User: What chemical problem does this site on Brefeldin A-inhibited guanine nucleotide-exchange protein 2 pose for an antibody Fv?

Target: MHAYVDSFDFQGMEFDEAIRVFLQGFRLPGEAQKIDRIMEKFAERYCKCNPKAFTSADTAYVLAYSVIMLNTDAHNPMVKNKMSAEDFIRNNRGIDDGKDLPEEYLRSLFERYQEVRLK

Starting Fv: VH: QVQLQQSGAELVKPGASVKLSCTPSGFKYSNYAIQWVKQRPEQGLEWIGRINTLTRETKYDPKFQGKATITADTSSNTAYLQLSSLTSEDTAVYYCASSGYGYSPKRAFDYWGQGTTVTVSS VL: DIEMTQSPSSLGVSVGEKVTMSCKSSQNLVYYDFFGYPLAWYQQKPGQSPKLLIYWTSNRHSGVPDRFTGTGSGTDFTLTISSVKAEDLAVYYCQQYQSEPLTFGAGTKLELK

Here is the predicted structure of the unmutated complex.
């Protein structure tokens, strides 16, 4: 895990693209994965590569989950009440150590996930 | 460590109101939910509703509309459950529990308070 | 509303036995890539608050022994205790968190013989 994580250079990479690249190395159908550990390692590495992106790795950790959950919400045909951009922004309030990330940033993440499903 | 400290037991008369408190501590994130759960003697768990601690947005099970009011005070970091027009059917243990809100990875009820016993008797 | 039906309502077992209990939802739950179905299991020992055992169908919460296993898909979910210990005397509740109102099953009471 540590050697795999350390192989990534996320510098200057958009958050959603970084998640996409990172998760390509994992097999998910039918395999048990420690969700918290995977996302924790991603968040740590992303923040190391982009030290000014967020207040802490905890912010990146929470946001990474939001993006992955949005992937299912946006692309799974069984989801009846799809989330709006306004809902995504509201659900992510306060994640930056009690402060909000910029609305425009969250909206751009939402829109990019509407266009391209993870994997 | 995450803890949820609930207020003490209540002995109240029918028709009265009661306000229960739940004070969380040790959370890393500001955007989480406090859930309220009812458990009558020898019965299962019933979800009452929840409040988001930042936005104060609430949701209730329709069965508790008009019975329960959930509020929060950010200055004291405390959530409240008010129960009105108490009857014997309100005699129960009331739990608060924490969860993530929206797309948080911790959407299950990961931490629970110790519970507050409410006894409604004449 | 999504109703959660647990079976059996109670069962008696001996220490060391394998135990399986069922939880069924009235509607299909949605599978979330990387996570699973939004289905949790809680343990409530006598006189105690409930404790989270399993979340997202099969993920053990911190500190939960590996003898507890959650499985399932769609509407059908199972909690298994591979080798029951005396301290496992409790009521076990399943819960869906896909949609509000959030709902629990009625519980399965585990009793030791």
């Amino acid at each position: 895990m540590h050697a795999y994580v350390d192989s990534f250079d996320f510098q200057g990479m958009e958050f959603d693209e970084a998640i996409r690249v990172f998760l390509q190395g994992f097999r998910l159908p039918g395999e048990a994965q420690k969700i918290d550990r995977i996302m924790e390692k991603f968040a740590e590495r992303y923040c190391k590569c982009n030290p000014k992106a967020f207040t802490s790795a905890d912010t990146a950790y929470v946001l990474a989950y939001s993006v992955i959950m949005l992937n299912t919400d946006a692309h799974n045909p069984m989801v009846k009440n799809k989330m709006s951009a306004e809902d995504f922004i509201r659900n992510n309030r306060g994640i930056d150590d009690g402060k909000d990330l910029p609305e425009e940033y969250l909206r751009s993440l939402f829109e990019r996930y509407q266009e391209v499903r993870l994997k | 460590q995450v803890q949820l400290q609930q207020s003490g037991a209540e002995l109240v008369k029918p028709g009265a109101s009661v306000k229960l408190s739940c004070t969380p501590s040790g959370f890393k994130y500001s955007n989480y939910a406090i859930q309220w759960v009812k458990q009558r003697p020898e019965q299962g768990l019933e979800w009452i509703g929840r409040i988001n601690t930042l936005t104060r947005e609430t949701k209730y099970d329709p069965k508790f509309q008009g019975k329960a009011t959930i509020t929060a005070d950010t200055s004291s970091n405390t959530a409240y459950l008010q129960l009105s027009s108490l009857t014997s059917e309100d005699t129960a243990v009331y739990y608060c529990a924490s969860s993530g809100y929206g797309y948080s990875p911790k959407r299950a009820f990961d931490y629970w308070g110790q519970g507050t016993t409410v006894t409604v008797s004449s | 509303d999504i109703e959660m039906t647990q079976s059996p309502s109670s069962l008696g077992v001996s220490v060391g036995e394998k135990v399986t209990m069922s939880c069924k939802s009235s509607q299909n739950l949605v599978y979330y890539d990387f996570f699973g179905y939004p289905l949790a299991w809680y343990q409530q020992k006598p006189g105690q608050s409930p404790k989270l055992l399993i979340y997202w169908t099969s993920n053990r919460h911190s500190g939960v022994p590996d003898r507890f296993t959650g499985t399932g898909s769609g509407t059908d979910f199972t909690l298994t205790i591979s080798s029951v210990k005396a301290e496992d005397l409790a009521v076990y509740y399943c819960q869906q968190y896909q949609s509000e109102p959030l709902t629990f099953g009625a519980g399965t009471k585990l009793e030791l013989k």

Model: The binder has to cover a greasy helical patch, including target Tyr65, Ile68 and Met69, while accommodating polar neighbours such as Asp36, Asp58 and Asn91. Binder residues are marked VH or VL and numbered sequentially along each chain. All structures and binding effects here are computed, and would need confirming by experiment.

User: What is the expected effect of VH Tyr103Thr with VL Ser58Arg?

Model: They are expected to enhance binding, and this variant becomes the incumbent. VH Thr103 gives up the ring's packing against target Ser66, Met69, Met83 and Phe88, but VH Ser104 gains a hydrogen bond to target Asn91 and VH Tyr101 meets target Val62. VL Arg58 only grazes target Glu31 and Gln33. Neither change can take the credit alone.

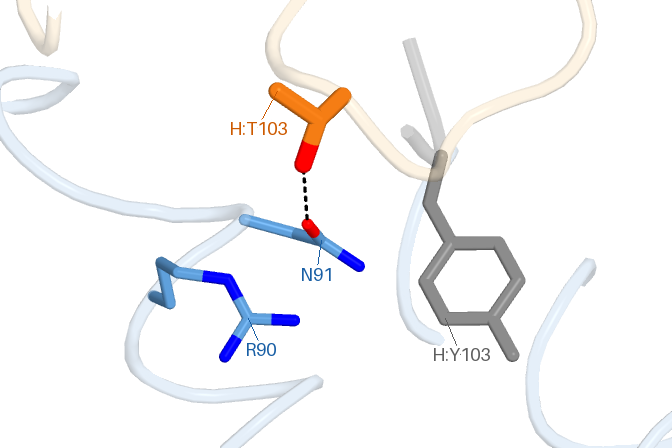
VH Tyr103Thr near target Arg90 and Asn91, with the old binder laid onto the new pose, the old side chain gray, the new orange and target residues blue. These views use one predicted model apiece and draw its polar contacts as dashes; the discussion ignores those that don't recur across predictions.

User: Tighter or looser after VH Arg107Met, VL Tyr55Ile and VL Trp56Gln?

Model: Looser, by prediction. VH Met107 still lies against target Tyr65, but VL Ile55 loses the hydrogen bond to target Asp36. VL Gln56 loses tryptophan's packing on target Ile35 and Met69 and its bond to Tyr65. The missing aromatics are the likely cost.

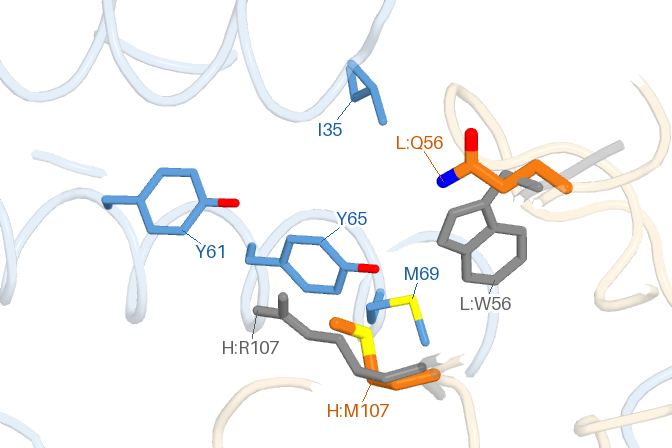
VL Trp56Gln and VH Arg107Met with target Ile35, Tyr61, Tyr65 and Met69.

User: Sort VH Gly102Val, VH Thr103Ser and VL Phe35Lys, taken together: stronger binder, weaker binder or no change?

Model: A weaker binder, as modelled. Both VH positions touch the target only lightly, before and after. VL Lys35 forms a salt bridge with target Asp36 and keeps Tyr65, but abandons Ile35, Ile68 and Met69. The ion pair probably cannot repay that lost hydrophobic burial.

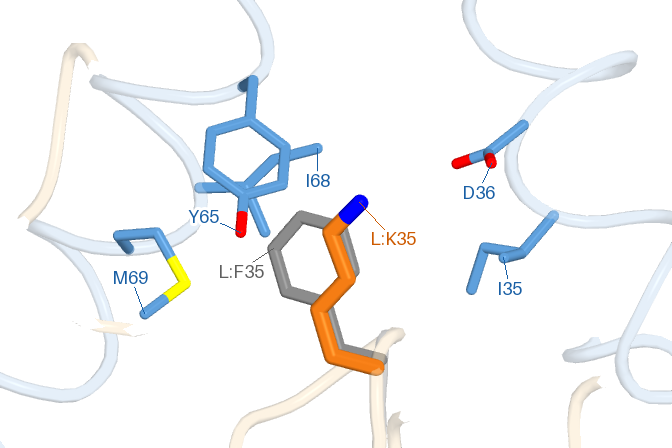
VL Phe35Lys with target Ile35, Asp36, Tyr65, Ile68 and Met69.

User: Characterise the effect of VH Gly102Leu with VL Trp56Leu.

Model: Very unfavourable: predicted binding suffers greatly. Neither leucine holds a steady contact, so tryptophan's hold on target Ile35, Tyr65 and Met69 disappears. Hydrophobicity alone seems a poor substitute for a broad ring that donates a hydrogen bond, though replacing glycine may also strain the VH loop.

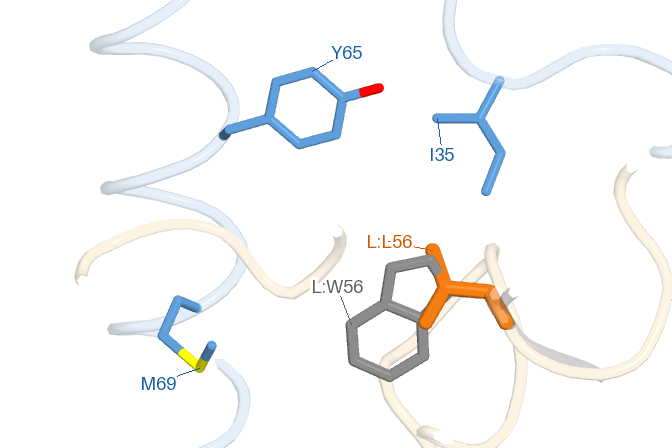
VL Trp56Leu with target Ile35, Tyr65 and Met69.

User: What should I expect from VH Lys28Tyr, VH Tyr101Phe and VL Asp33Gln?

Model: They are expected to diminish binding sharply. In the incumbent, these positions respectively supply a salt bridge to target Asp58, packing on Val62 and a backbone hydrogen bond to Thr72. Tyrosine cannot keep that salt bridge, but the variant cannot be placed reliably, so the cause stays uncertain.

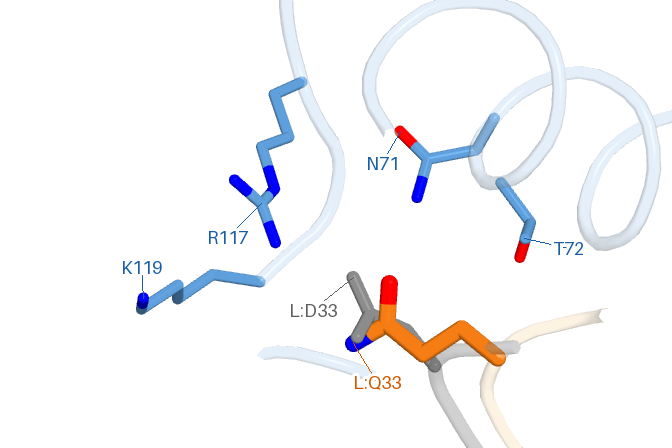
VL Asp33Gln with target Asn71, Thr72, Arg117 and Lys119.

User: Is binding tighter or looser with VH Leu54Glu and VL Tyr31Phe?

Model: Neither, really, in the predictions, so the incumbent stays. VH Glu54 trades packing on target Arg93 for glancing contact with Gly94 and Gly98. VL Phe31 skims target Thr72 and Asn76 just as tyrosine does. Both positions look peripheral.

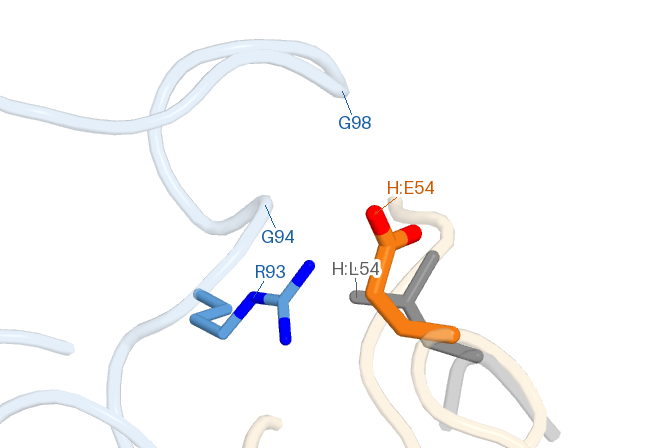
VH Leu54Glu with target Arg93, Gly94 and Gly98.

User: Which bin takes VH Arg107Phe with VL Phe35Ile: stronger, weaker or no change?

Model: No appreciable change is predicted, and neither is kept. VL Ile35 retains target Ile35, Tyr65 and Ile68 but loses Met69, while VH Phe107 keeps target Tyr65 and adds Met69. The patch stays covered by nonpolar side chains, which may explain the tolerance.

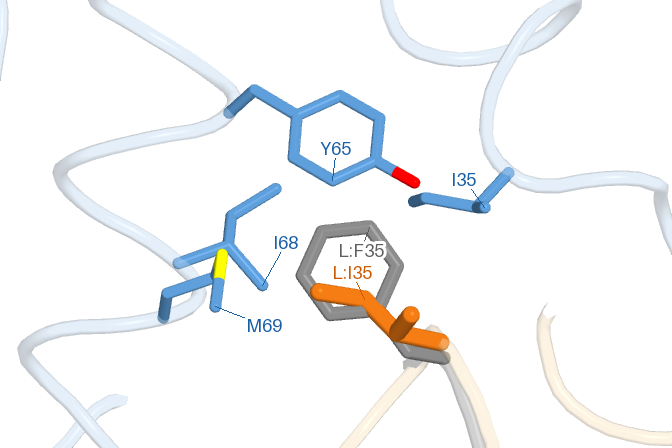
VL Phe35Ile with target Ile35, Tyr65, Ile68 and Met69.

User: How would you characterise VH Gly102Gln, VH Pro105Met and VL Tyr32Phe?

Model: Neutral: computed binding is about the same, and the incumbent stands. Unlike glycine, VH Gln102 reaches target Val62 and hydrogen-bonds to Asn92. VH Met105 keeps target Tyr65 and exchanges Asn91 for Ser66 and Met69, while VL Phe32 preserves packing on target Met69 and Thr72. The added contacts bring no evident benefit.

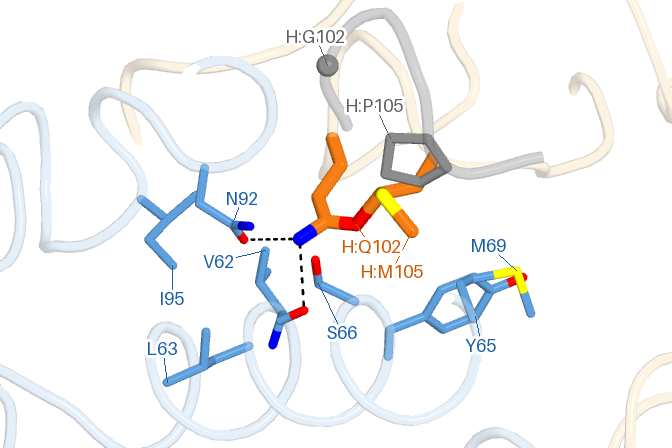
VH Pro105Met and VH Gly102Gln with target residues including Val62, Tyr65, Ser66, Met69 and Asn92.

User: What is the expected effect of VH Leu54Met, VL Phe35Arg and VL Tyr55Arg?

Model: Binding is expected to fall steeply. No trustworthy arrangement emerges, so the new contacts are unknown. The replaced residues touch target Arg93, the hydrophobic patch and Asp36, respectively. Burying the charge of VL Arg35 in that patch is one plausible penalty.

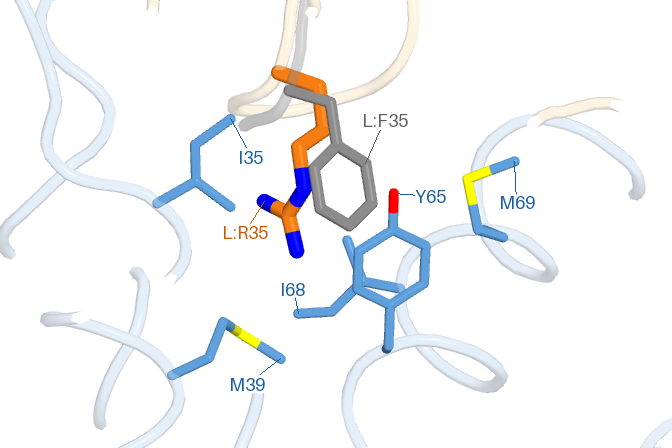
VL Phe35Arg, with the variant laid onto the incumbent's pose, beside target Ile35, Met39, Tyr65, Ile68 and Met69.

User: Tighter or looser after VL Asn28Ile and VL Tyr31Phe?

Model: Neither, as modelled, so both are left behind. VL Ile28 turns a light touch on target Met78 into packing, and VL Phe31 again only brushes target Thr72 and Asn76. That tyrosine's hydroxyl appears dispensable.

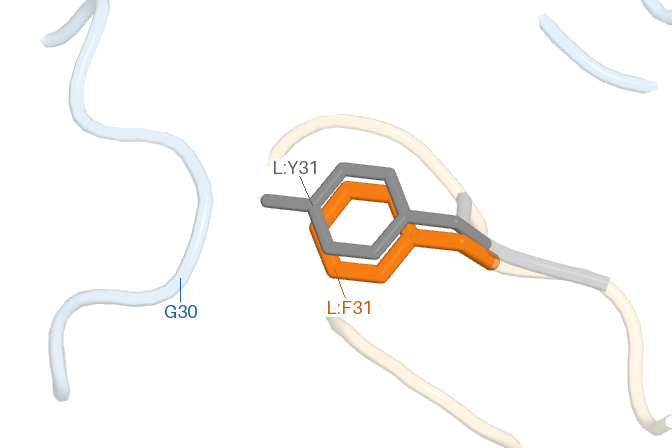
VL Tyr31Phe with target Gly30.

User: Stronger, weaker or no change for VH Thr103Tyr with VL Arg58Asn?

Model: A weaker binder is predicted. The restored VH Tyr103 packs against target Met69, Asp73, Met83 and Asn91, but VH Tyr101 loses target Val62 and VH Ser104 loses target Asn91. VL Asn58 lacks arginine's faint contacts with target Glu31 and Gln33. Either loop rearrangement or the lost positive charge could be responsible.

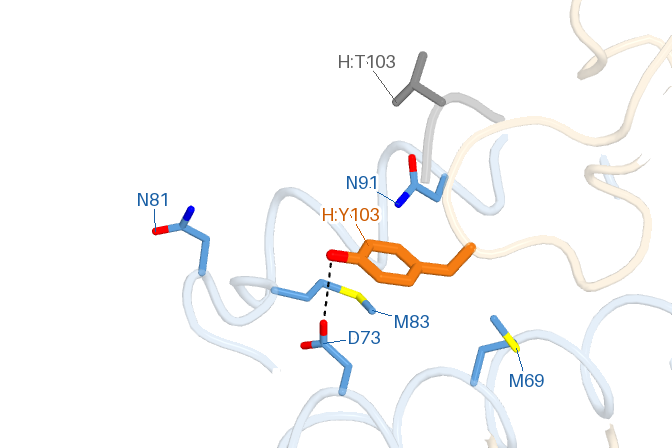
VH Thr103Tyr, with the old binder laid onto the new pose, beside target Met69, Asp73, Asn81, Met83 and Asn91.

User: Characterise VL Asp33Glu with VL Tyr55Asp.

Model: Neutral: predicted binding is essentially unaltered, and the incumbent remains. VL Glu33 keeps the backbone bond to target Thr72 and adds a salt bridge to Arg27, while VL Asp55 loses the bond to target Asp36. Gain and loss may cancel, or both may be minor.

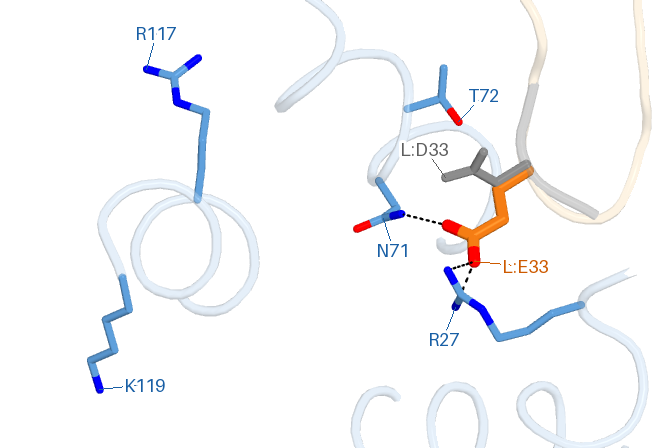
VL Asp33Glu with target residues including Arg27, Asn71 and Thr72.

User: What should I expect from VH Tyr29Phe, VH Gly100Asp and VH Thr103Tyr?

Model: They are expected to enhance binding, and all three enter the incumbent. VH Phe29 keeps target Asp58 and Val62 and adds Ile95, which suits a less polar ring. VH Tyr103 packs against target Asn91, which threonine only grazes, and VH Asp100, like glycine, has no steady contact. Elsewhere, VH Asn31 bonds to the backbone of target Arg90 and VL Phe35 reaches target Met39. The individual contributions cannot be separated.

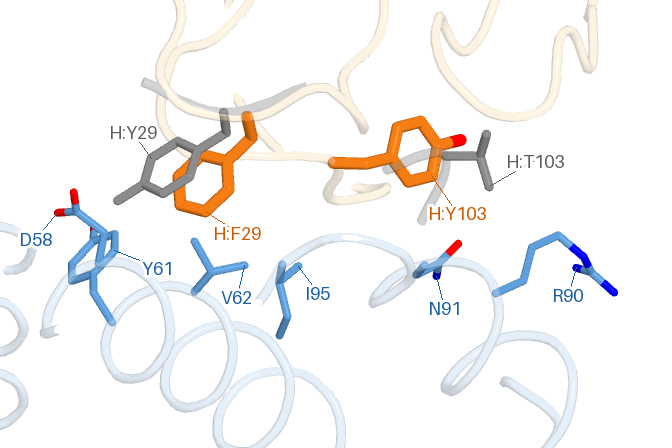
VH Tyr29Phe and VH Thr103Tyr with target Asp58, Tyr61, Val62, Arg90, Asn91 and Ile95.

User: Tighter or looser with VH Lys106Asn and VL Tyr31Pro?

Model: Looser than the new incumbent, by prediction. VH Asn106 stays against target Met69 but loses the backbone hydrogen bond to Tyr65. VL Pro31 remains marginal, like tyrosine, yet nearby VL Phe35 loses target Met39. Both losses suggest altered loop shapes.

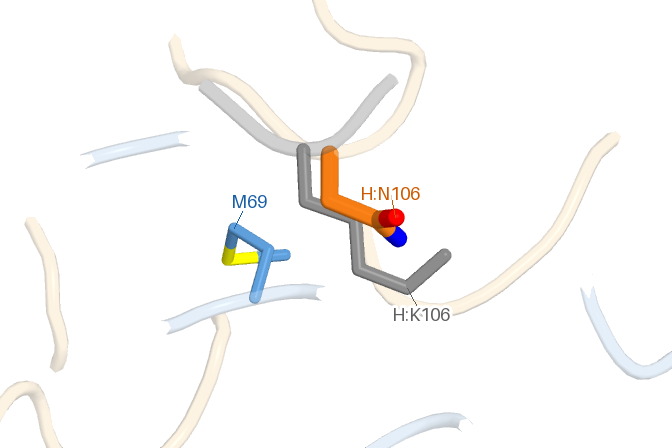
VH Lys106Asn with target Met69.

User: Sort the variant with VH Ser104Gly, VH Arg107Ser and VL Tyr32Asn: stronger, weaker or no change?

Model: A far weaker binder, as computed. Both shortened VH residues lose their packing on target Tyr65. VL Asn32 hydrogen-bonds to target Thr72 and the Ile68 backbone but no longer covers Met69. New polar bonds apparently cannot make up for stripping the hydrophobic centre.

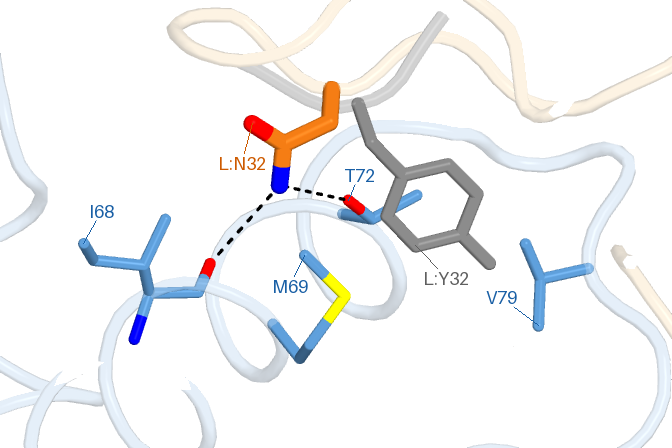
VL Tyr32Asn with target Ile68, Met69, Thr72 and Val79.

User: Which design comes out best overall?

Model: The incumbent carrying VH Tyr29Phe, VH Gly100Asp and VL Ser58Arg, with VH Tyr103 back as it starts. It is predicted to bind far better than the starting Fv, with moderate confidence in the modelled interface.

Final Fv: VH: QVQLQQSGAELVKPGASVKLSCTPSGFKFSNYAIQWVKQRPEQGLEWIGRINTLTRETKYDPKFQGKATITADTSSNTAYLQLSSLTSEDTAVYYCASSDYGYSPKRAFDYWGQGTTVTVSS VL: DIEMTQSPSSLGVSVGEKVTMSCKSSQNLVYYDFFGYPLAWYQQKPGQSPKLLIYWTRNRHSGVPDRFTGTGSGTDFTLTISSVKAEDLAVYYCQQYQSEPLTFGAGTKLELK

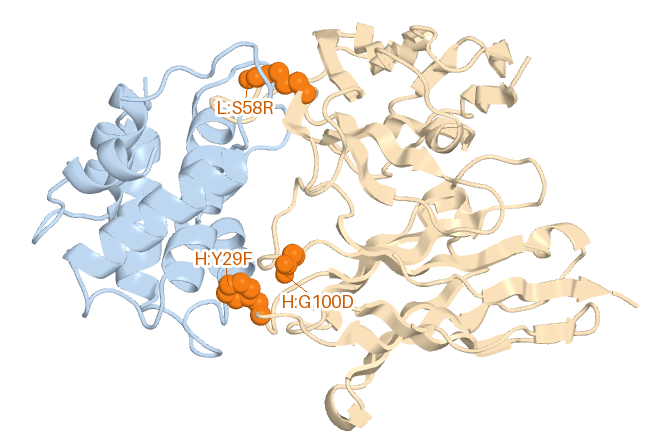
The final complex, with the target pale blue, the binder pale orange and side chains that differ from the start as orange spheres.

User: What does this target want from a binder?

Model: The predictions favour broad nonpolar cover over target Ile35, Tyr65, Ile68 and Met69. That means a ring at VL 32, a hydrophobe at VL 35 and tryptophan at VL 56, alongside the untested VL Phe34. They also favour a substantial side chain at VH 107 against target Tyr65, and a loop that preserves the backbone bond from VH Lys106.

Around this centre, the favoured design pairs VH Lys28 with target Asp58, VH Phe29 with target Val62 and Ile95, and VH Asn31 with the target backbone around Arg90 to Arg93. VH Asp100 and VL Arg58 accompany predicted gains that their own contacts hardly explain.

Since the changes come in groups, these preferences are inferences. On that basis, avoid positive charge at VL 35, smaller replacements for VL Trp56, and trading central packing for extra polar bonds.